Biochemist: The target is a bacterial PfkB domain protein, and the binder is a 94-residue minibinder.
Target sequence: MPATEILCVGEVVWDALPAGLFLGGAPFNVACHLAAAGLPVSLVSRVGRDHLGDEAVRRAAWYGVHTDLVQRDDTLPTGLVRVTVDAAGAPSYEIVDPAAWDAIAPTPELLRRAADARAIVFGSLAQRRETSRRTIERLGSADAVRVFDANLRPPHDDAEVVRASLARASVAKLTEAELRRVAEWFRLPDESAARTAAAIAETFGCRVVCVTRGSEGAGLWHDGRWTEHPGFEVEVRDTVGTGDAFLAVLLAGLLRGGADDRTLLRHANLAGAYVATQAGAVPADQPAAAGTAAAAEPRRRPPRPASAAVAEPRAARRAPRAARRDTRWVSHPTKDVLDLVSRGA
Starting binder: GEEDIKDLILYLMTYYFNQRKGMDVPIFGPMSEEELKKAFKKLSVEEFVELIEELIEQARKFVNITEEDREIAIEMLKELVYMYFEVKEEMEEE

The two are predicted to dock like this:
Amino acid sequence: MPATEILCVGEVVWDALPAGLFLGGAPFNVACHLAAAGLPVSLVSRVGRDHLGDEAVRRAAWYGVHTDLVQRDDTLPTGLVRVTVDAAGAPSYEIVDPAAWDAIAPTPELLRRAADARAIVFGSLAQRRETSRRTIERLGSADAVRVFDANLRPPHDDAEVVRASLARASVAKLTEAELRRVAEWFRLPDESAARTAAAIAETFGCRVVCVTRGSEGAGLWHDGRWTEHPGFEVEVRDTVGTGDAFLAVLLAGLLRGGADDRTLLRHANLAGAYVATQAGAVPADQPAAAGTAAAAEPRRRPPRPASAAVAEPRAARRAPRAARRDTRWVSHPTKDVLDLVSRGA
Amino acid sequence: GEEDIKDLILYLMTYYFNQRKGMDVPIFGPMSEEELKKAFKKLSVEEFVELIEELIEQARKFVNITEEDREIAIEMLKELVYMYFEVKEEMEEE
């Protein structure tokens, strides 16, 4: 039975920040992380016939995400989120409504691919309007793992959409804040994350309910058992996309099978922590020259955010390096590298 | 603990290698020993040194590392060094 791919369904948006435009959207980010992990993944979305739509498709493809299920809209624009920050540093978000991803259509090809998919990842935001909501409701099969990422975005959050989504999900992922919101909406026990997660699983039929706590880690309700992992503290550069990286790795581990729940959480927390140390929602490129690039033409990489300066080029510091041409490696290669490890520590 | 730090190093390697063309297998989470050996066969000594330097740089971004955790990371990195050169020696004998 190998199902062939994972479908990530929903919004593709450009975040309009003071620093510039940054491509995002939870299903887009999850797809990019799954592709970076080497999994076969397709983005299911809709963009406008405009430059932002073209660029979004190009960047998805650059990450290795399959884009043949990204639809084009003749009238609605590619998604945009305007983000403003007040004097106190609090962000204010306006998600343009409607956008092309509100009109995802249930094409015969999409429905056929969804029937064979290994997993389908979806959230609440793309269900804010009827057209995409009804399309998303039609995606899946008895064999597909349906992954609901609550991803609440007021004022586009709707209790009935979330109720229906949880009822269809086998895996649900919520932040602590989202968990409290859901408990309030549906009058669930709220003494602890474990109790609320169990109540969600019992009420809606989820096999897995994951609750993320940011820098404090995560908990996982899985088939009647609650497991926690404290996560990792990191020097934070950018928290955008950390939850999406977490979800991608959690899903990959669940699909592979064999790992216990603490290991699943550890790996997902590592992914989120790593992304938090990077600029942007998806890890920056490494140079293509190491190990594998000699015979292949490298793919183009997305633009880096305008935020942090990279390390200075080594040219300014390097005149004796050519003269030192790795004499350390010639004399005692193993020892020279072991010395590097010791010094770097 | 110990599993956390070892998986951290291996996970950092997953990101390092997945950003590169020519990987023979998809990598989901921390790299397995088999995946490591395949990747190491493709690296020159210079490229392996660059990998180690990158791992150290990225690992330092994880704060609140205890002295015990740092010792675990150093030992893991040393094990990777021994594995790399063992793989290269095996290739010369084939």
């Amino acid at each position: 039975m190998p199902a062939t791919e994972i479908l990530c369904v929903g919004e593709v948006v450009w975040d309009a920040l003071p620093a510039g435009l940054f491509l995002g959207g939870a299903p887009f980010n999850v797809a990019c992380h799954l592709a970076a992990a080497g999994l076969p993944v397709s983005l299911v979305s809709r963009v406008g016939r405009d430059h932002l739509g073209d660029e979004a498709v190009r960047r998805a493809a650059w990450y290795g995400v399959h884009t043949d299920l990204v639809q084009r809209d003749d009238t609605l624009p590619t998604g945009l989120v305007r983000v403003t920050v007040d004097a106190a540093g609090a962000p204010s978000y306006e998600i343009v409504d409607p956008a092309a991803w509100d009109a995802i259509a249930p094409t015969p090809e999409l429905l056929r691919r969804a029937a064979d998919a290994r997993a389908i990842v979806f959230g609440s935001l793309a269900q804010r309007r009827e057209t995409s909501r009804r399309t998303i409701e039609r995606l899946g099969s008895a064999d597909a793992v349906r992954v609901f990422d609550a991803n609440l975005r007021p004022p586009h959050d709707d209790a009935e959409v979330v109720r229906a989504s949880l009822a269809r999900a086998s895996v649900a992922k919520l932040t602590e804040a989202e968990l409290r919101r859901v408990a309030e909406w549906f009058r669930l026990p709220d003494e602890s994350a474990a109790r609320t997660a169990a109540a969600i699983a019992e009420t809606f039929g989820c096999r897995v309910v994951c609750v993320t706590r940011g820098s404090e880690g995560a908990g996982l309700w899985h088939d009647g058992r609650w497991t926690e992992h404290p996560g990792f503290e990191v020097e934070v550069r950018d928290t955008v996309g950390t939850g999406d990286a977490f979800l991608a790795v959690l899903l990959a581990g669940l699909l592979r099978g064999g790992a216990d729940d603490r290991t699943l959480l550890r790996h997902a927390n590592l992914a989120g922590a790593y992304v938090a140390t990077q600029a942007g929602a998806v890890p920056a490129d490494q140079p293509a020259a190491a190990g594998t690039a000699a015979a292949a033409e490298p793919r183009r990489r997305p633009p880096r955010p305008a935020s942090a300066a990279v390390a200075e080029p080594r040219a300014a510091r390097r005149a004796p390096r050519a003269a030192r041409r790795d004499t350390r490696w010639v004399s005692h290669p193993t020892k020279d590298v072991l010395d590097l490890v010791s010094r770097g520590a | 603990g110990e599993e956390d730090i070892k998986d951290l190093i291996l996970y950092l390697m997953t990101y390092y290698f997945n950003q590169r063309k020519g990987m023979d297998v998809p990598i989901f989470g921390p790299m397995s020993e088999e995946e490591l050996k395949k990747a190491f066969k493709k690296l020159s000594v210079e490229e392996f040194v660059e990998l180690i330097e990158e791992l150290i740089e990225q690992a330092r971004k994880f704060v609140n590392i205890t002295e015990e955790d740092r010792e675990i990371a150093i030992e893991m990195l040393k094990e990777l060094v021994y594995m790399y050169f063992e793989v290269k020696e095996e290739m010369e004998e084939e």
Nothing here has been measured: the structures and the binding outcomes alike are computed predictions. Take the variant L8G+K42F first. L8 is on the binder's helix 1, K42 on helix 2. What happens?

Structural biologist: A predicted loss, so the start remains the working design. L8 packs against the target's L270, while K42 has no steady contact with the target. The variant has no reliable pose of its own. Glycine has no side chain to offer L270, which may be part of the problem, but the two mutations can't be separated.

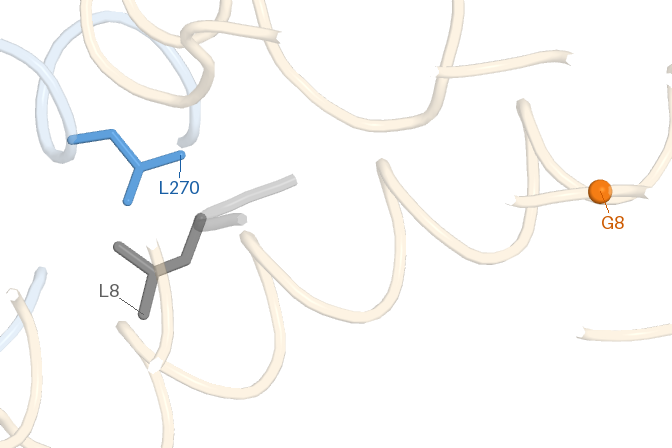
Close-up of L8G laid onto the earlier design's pose, with the old side chain in gray, the new one in orange and the target's L270 in blue. Throughout, dashed lines are the polar contacts of just the one model drawn; the text goes by what most predictions agree on, which may be fewer bonds.

Biochemist: Next, D7W+F62K. D7 is also on helix 1, and F62 is in the loop between helices 3 and 4.

Structural biologist: Another predicted loss, and neither mutation is kept. D7 forms a salt bridge with the target's R266 and a hydrogen bond with H267. F62 packs on F232, V234 and A273. The variant's pose is too uncertain to read, but tryptophan gives up the negative charge facing R266 and lysine brings charge into a greasy contact, so either could plausibly hurt.

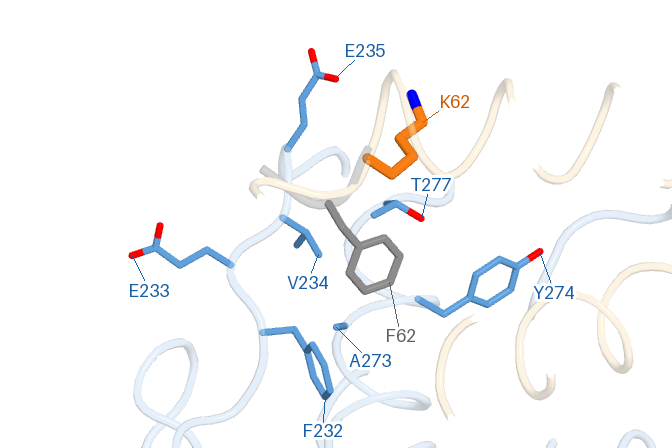
Close-up of F62K laid onto the earlier design's pose, near the target's F232, V234 and A273.

Biochemist: What about Y11N+Q58P? Y11 is one helical turn on from D7, and Q58 is in helix 3.

Structural biologist: It gives a predicted loss too, and the working design stands. Y11 packs on V249, L270 and A271 of the target, and Q58 hydrogen-bonds to Q278. There is no dependable pose for the replacements. Proline inside a helix usually disrupts it, which is a likely contributor, though asparagine is also smaller and more polar than tyrosine.

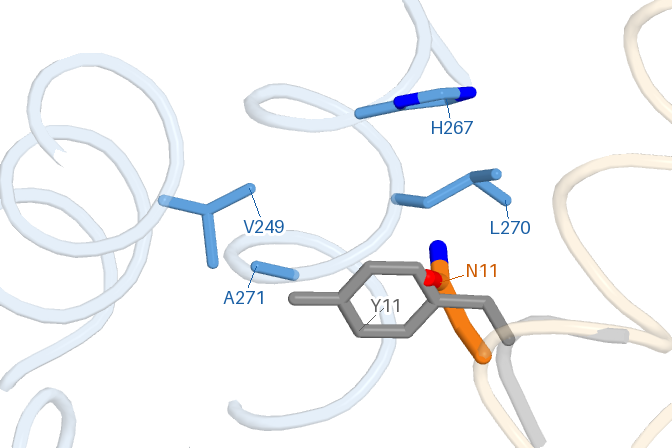
Close-up of Y11N laid onto the earlier design's pose, near the target's V249, L270 and A271.

Biochemist: Now Y15R+I56F, with residue 15 on helix 1 and residue 56 on helix 3.

Structural biologist: A large predicted gain, and both mutations are carried forward. Y15 packs on the target's Y274 and P283; R15 keeps only the Y274 contact. I56 touches G344, whereas F56 reaches V341 as well. The larger aromatic side chain may therefore account for some of the gain, but the pair was changed together. A few contacts elsewhere are lost, including Y11 with L270.

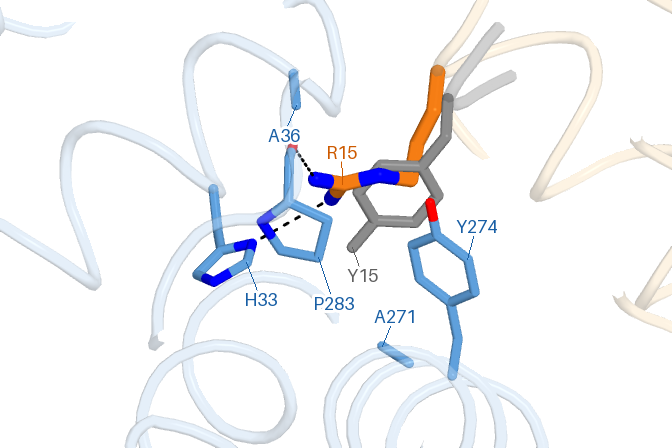
Close-up of Y15R, with the target's H33, A36, Y274 and P283 among the residues drawn.

Biochemist: On that new working design, try V49E+R60T. Both positions are on helix 3.

Structural biologist: That is a large predicted loss, so V49 and R60 stay. In the working design V49 lightly touches the target's V337 and L340, and R60 lightly touches E235 and G344. The variant's own contacts can't be trusted. Glutamate puts a charge beside two greasy residues, and threonine removes a positive charge near E235; both look unfavorable, but their shares are unknown.

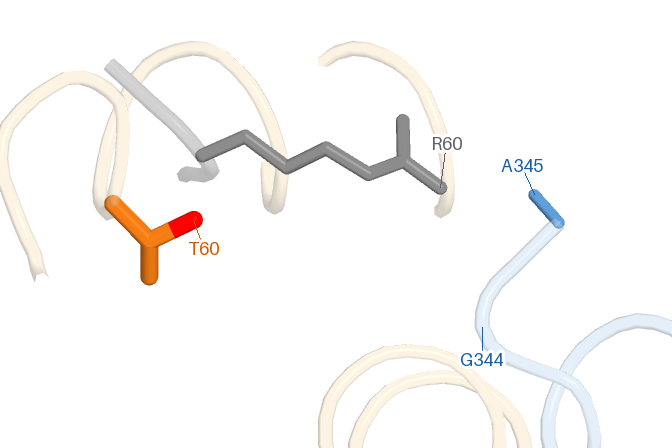
Close-up of R60T laid onto the earlier design's pose, with the target's G344 and A345.

Biochemist: F28Y comes alone. Residue 28 lies in the loop after helix 1.

Structural biologist: There's essentially no predicted change, and F28 is retained. The phenylalanine packs on V249, H267 and L270. With tyrosine the pose shifts: Y28 packs on A252, G253 and R256, and hydrogen-bonds to R256. I27 loses its own backbone hydrogen bond to R256. One set of contacts seems to be traded for another of similar worth.

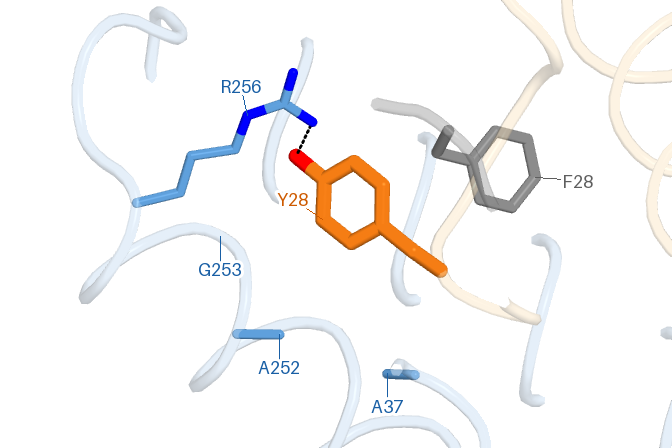
Close-up of F28Y, the old binder laid onto the new pose, with the target's A37, A252, G253 and R256.

Biochemist: How about R15H+K61R? This revisits position 15 and adds a change near the end of helix 3.

Structural biologist: A large predicted loss; R15 and K61 remain. H15 packs on Y274 and P283. R61 keeps the backbone pairing with the target's E235 and the contact with T277, but it now sits close to R237. Repulsion between those like charges may contribute, although losing the arginine at 15 could matter as well.

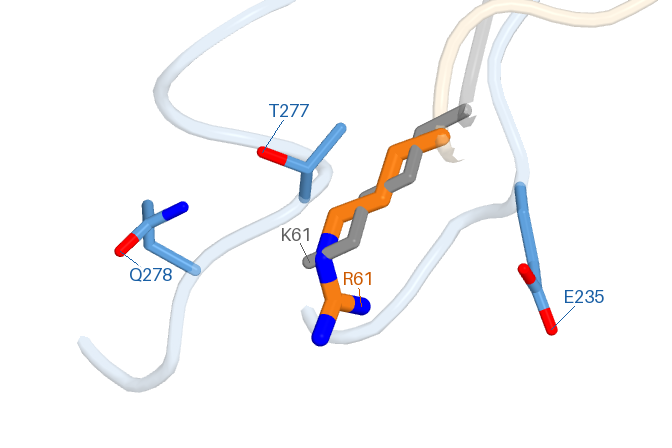
Close-up of K61R, with the target's E235, T277 and Q278.

Biochemist: Then D7E+Q58E, two glutamates at positions seen before.

Structural biologist: The prediction is a large loss, and neither is adopted. D7 has its salt bridge with R266 and hydrogen bond with H267, and Q58 its hydrogen bond with Q278. No trustworthy pose shows what the glutamates do. D7E preserves the charge but lengthens the side chain; Q58E adds a charge where there was none. The contacts don't reveal which matters more.

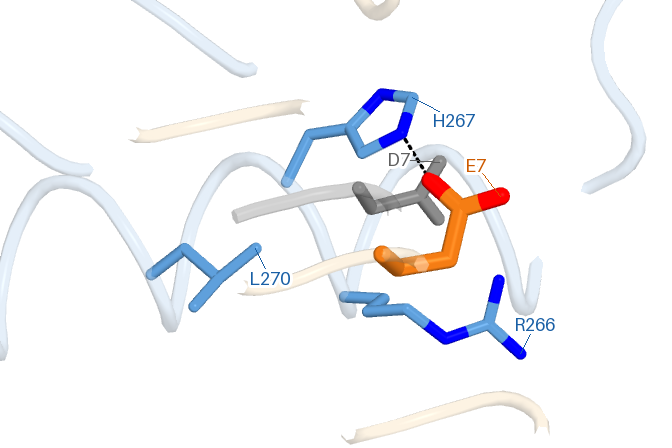
Close-up of D7E, with the target's R266, H267 and L270.

Biochemist: V63K is a single mutation, in the loop right after F62.

Structural biologist: This one is a predicted gain, and K63 joins the working design. The backbone pairing with the target's E233 is unchanged, as is the packing on E233 and V234, and K63 also packs on E235. A positive side chain beside two glutamates is a sensible charge match, and here no second mutation clouds the picture.

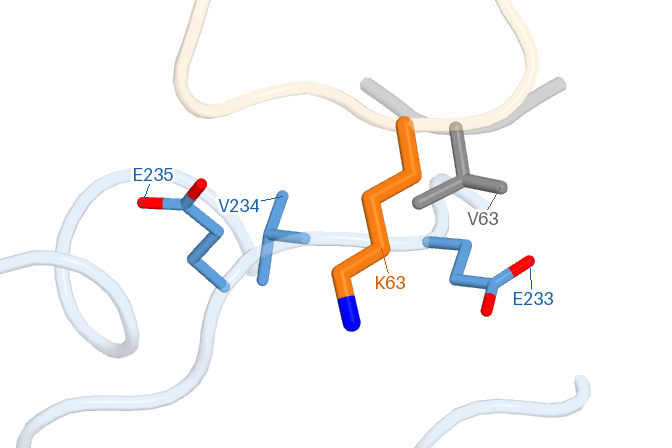
Close-up of V63K, with the target's E233, V234 and E235.

Biochemist: With K63 in place, consider Q19F+V81A, on helix 1 and helix 4.

Structural biologist: A predicted loss, so Q19 and V81 are kept. Q19 hydrogen-bonds to the target's D285; F19 packs on A36, Y63 and D285 instead. V81 packs on V337 and L338, which the smaller alanine hardly reaches. That lost packing is one plausible cause, but the pose also shifts, and F19 gives up a polar contact.

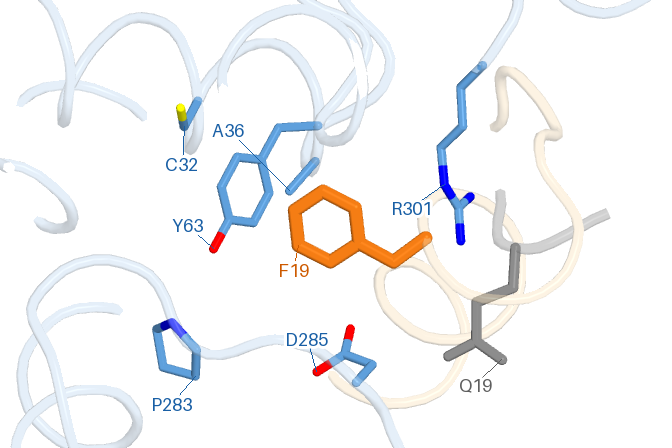
Close-up of Q19F, with the target's A36, Y63 and D285 among the residues drawn.

Biochemist: D7E returns, this time with L8I beside it.

Structural biologist: Again a large predicted loss, and D7 and L8 stay. Yet E7 retains the salt bridge with R266 and the hydrogen bond with H267, and I8 still packs on L270 while adding F232. Elsewhere, R15 loses a salt bridge with D285. These modest differences don't really explain so large a drop.

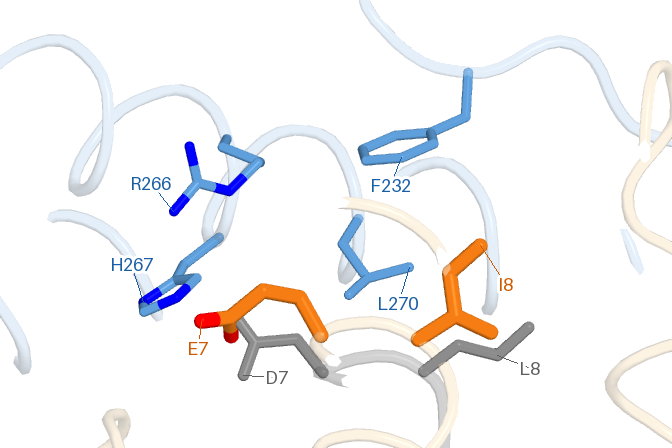
Close-up of D7E+L8I, with the target's F232, R266, H267 and L270.

Biochemist: L12G+E53D changes helix 1 and helix 3 together.

Structural biologist: The predicted binding hardly moves, and the working design is unchanged. L12 packs on the target's Y274, a contact G12 all but loses. E53 only grazes L340, and D53 has no steady contact. The pose shifts, giving D4 a salt bridge with R266 and R15 a hydrogen bond with H33, which may offset the lost packing.

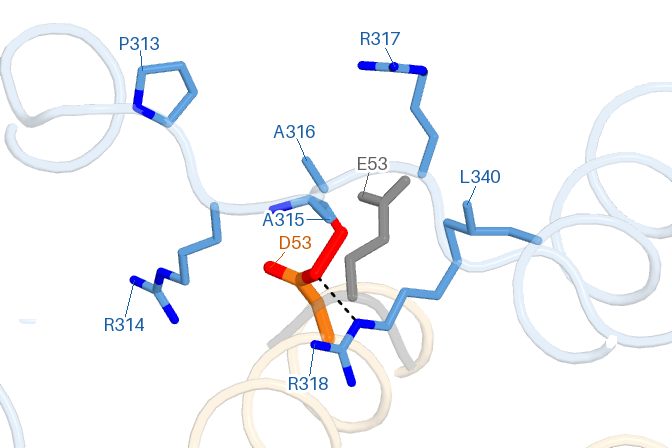
Close-up of E53D, with the target's L340 and the residues from P313 to R318.

Biochemist: F56K tests position 56 by itself.

Structural biologist: A predicted loss, and F56 stays. The phenylalanine packs on V341, G344 and A345. Lysine swaps that for hydrogen bonds to the backbone of L340 and R343, and the pose shifts. The new polar contacts apparently don't repay the lost aromatic packing.

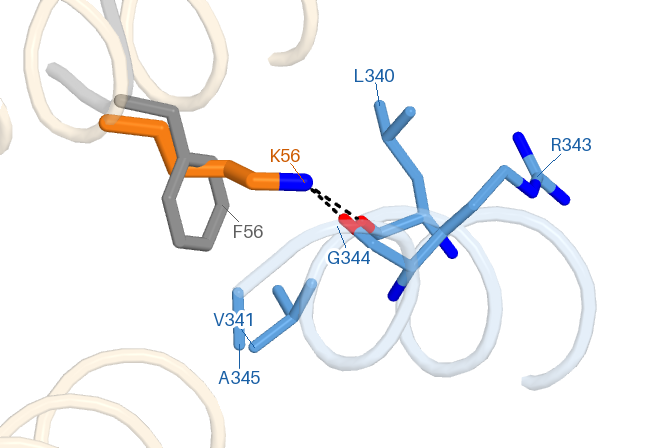
Close-up of F56K, with the target's L340, V341, R343, G344 and A345.

Biochemist: Q58V+N64S pairs a helix 3 position with one in the loop beside K63.

Structural biologist: A predicted gain, and both mutations enter the working design. Q58 packs on Y274 and hydrogen-bonds to Q278; V58 keeps only the packing. Residue 64 makes slight contact either way. As the pose shifts, D4 gains a salt bridge with R266 and R15 a hydrogen bond with H33. A greasy side chain may suit Y274 better, but the credit can't be divided.

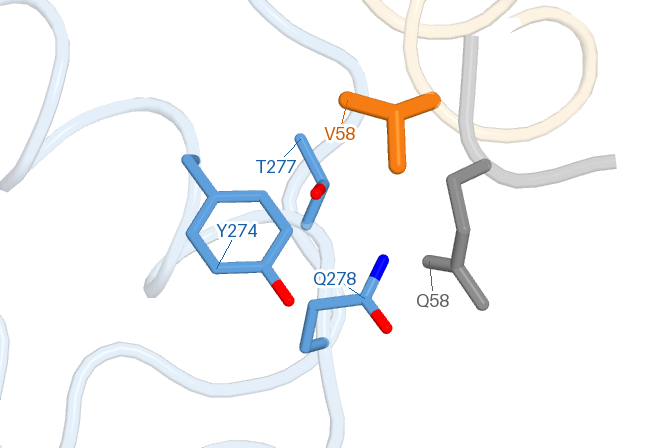
Close-up of Q58V, with the target's Y274, T277 and Q278.

Biochemist: And Y11L+E46D, on helices 1 and 3?

Structural biologist: No real predicted change, so Y11 and E46 are retained. L11 packs on the same L270, A271 and Y274 as the tyrosine, which suggests that a greasy side chain is enough there. E46 packs on V310, while D46 forms a salt bridge with R321.

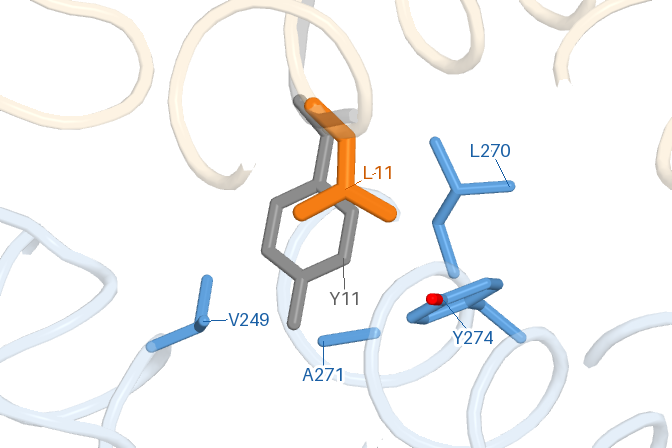
Close-up of Y11L, with the target's V249, L270, A271 and Y274.

Biochemist: So which design comes out best overall?

Structural biologist: The one carrying Y15R, I56F, Q58V, V63K and N64S, with a large predicted gain over the start.
Best design: GEEDIKDLILYLMTRYFNQRKGMDVPIFGPMSEEELKKAFKKLSVEEFVELIEELFEVARKFKSITEEDREIAIEMLKELVYMYFEVKEEMEEE

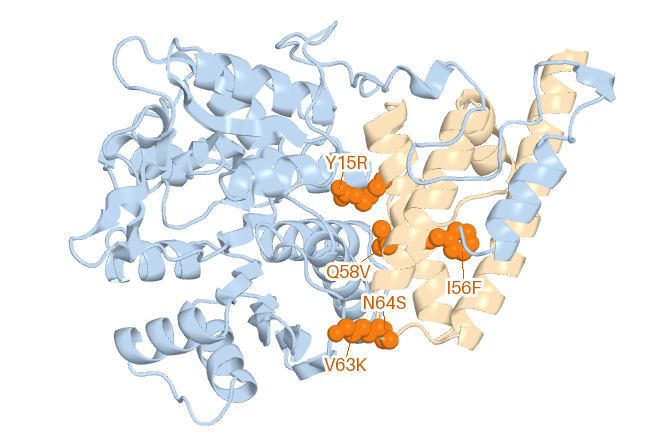
The whole final complex, target in pale blue and binder in pale orange, with the side chains that differ from the start as orange spheres.

Biochemist: What, then, does this target want from a binder?

Structural biologist: The predictions favor a greasy stripe on helix 1, with L8 and Y11 against L270 and L12 against Y274. Leucine serves about as well at 11, and even glycine at 12 was tolerated in its pair. Beside the stripe, D7 faces R266. Tryptophan or glutamate at 7 appeared only in losing pairs, so aspartate is the safer choice, without proof that it is essential.

On helix 3, position 56 wants an aromatic side chain against V341 and G344; lysine alone is worse there. Valine at 58 suits Y274, while proline and glutamate both came in losing pairs. In the following loop, F62 fills a greasy patch around F232, V234 and A273, and lysine at 63 complements E233, the clearest single gain. On helix 4, V81 packs on V337 and L338, and trimming it to alanine looks risky.

Arginine at 15 is favored, though always tested alongside another change. What to avoid, with the same caution about pairs, is charge pushed into greasy contacts, as with V49E or F62K, and extra positive charge near R237, as with K61R.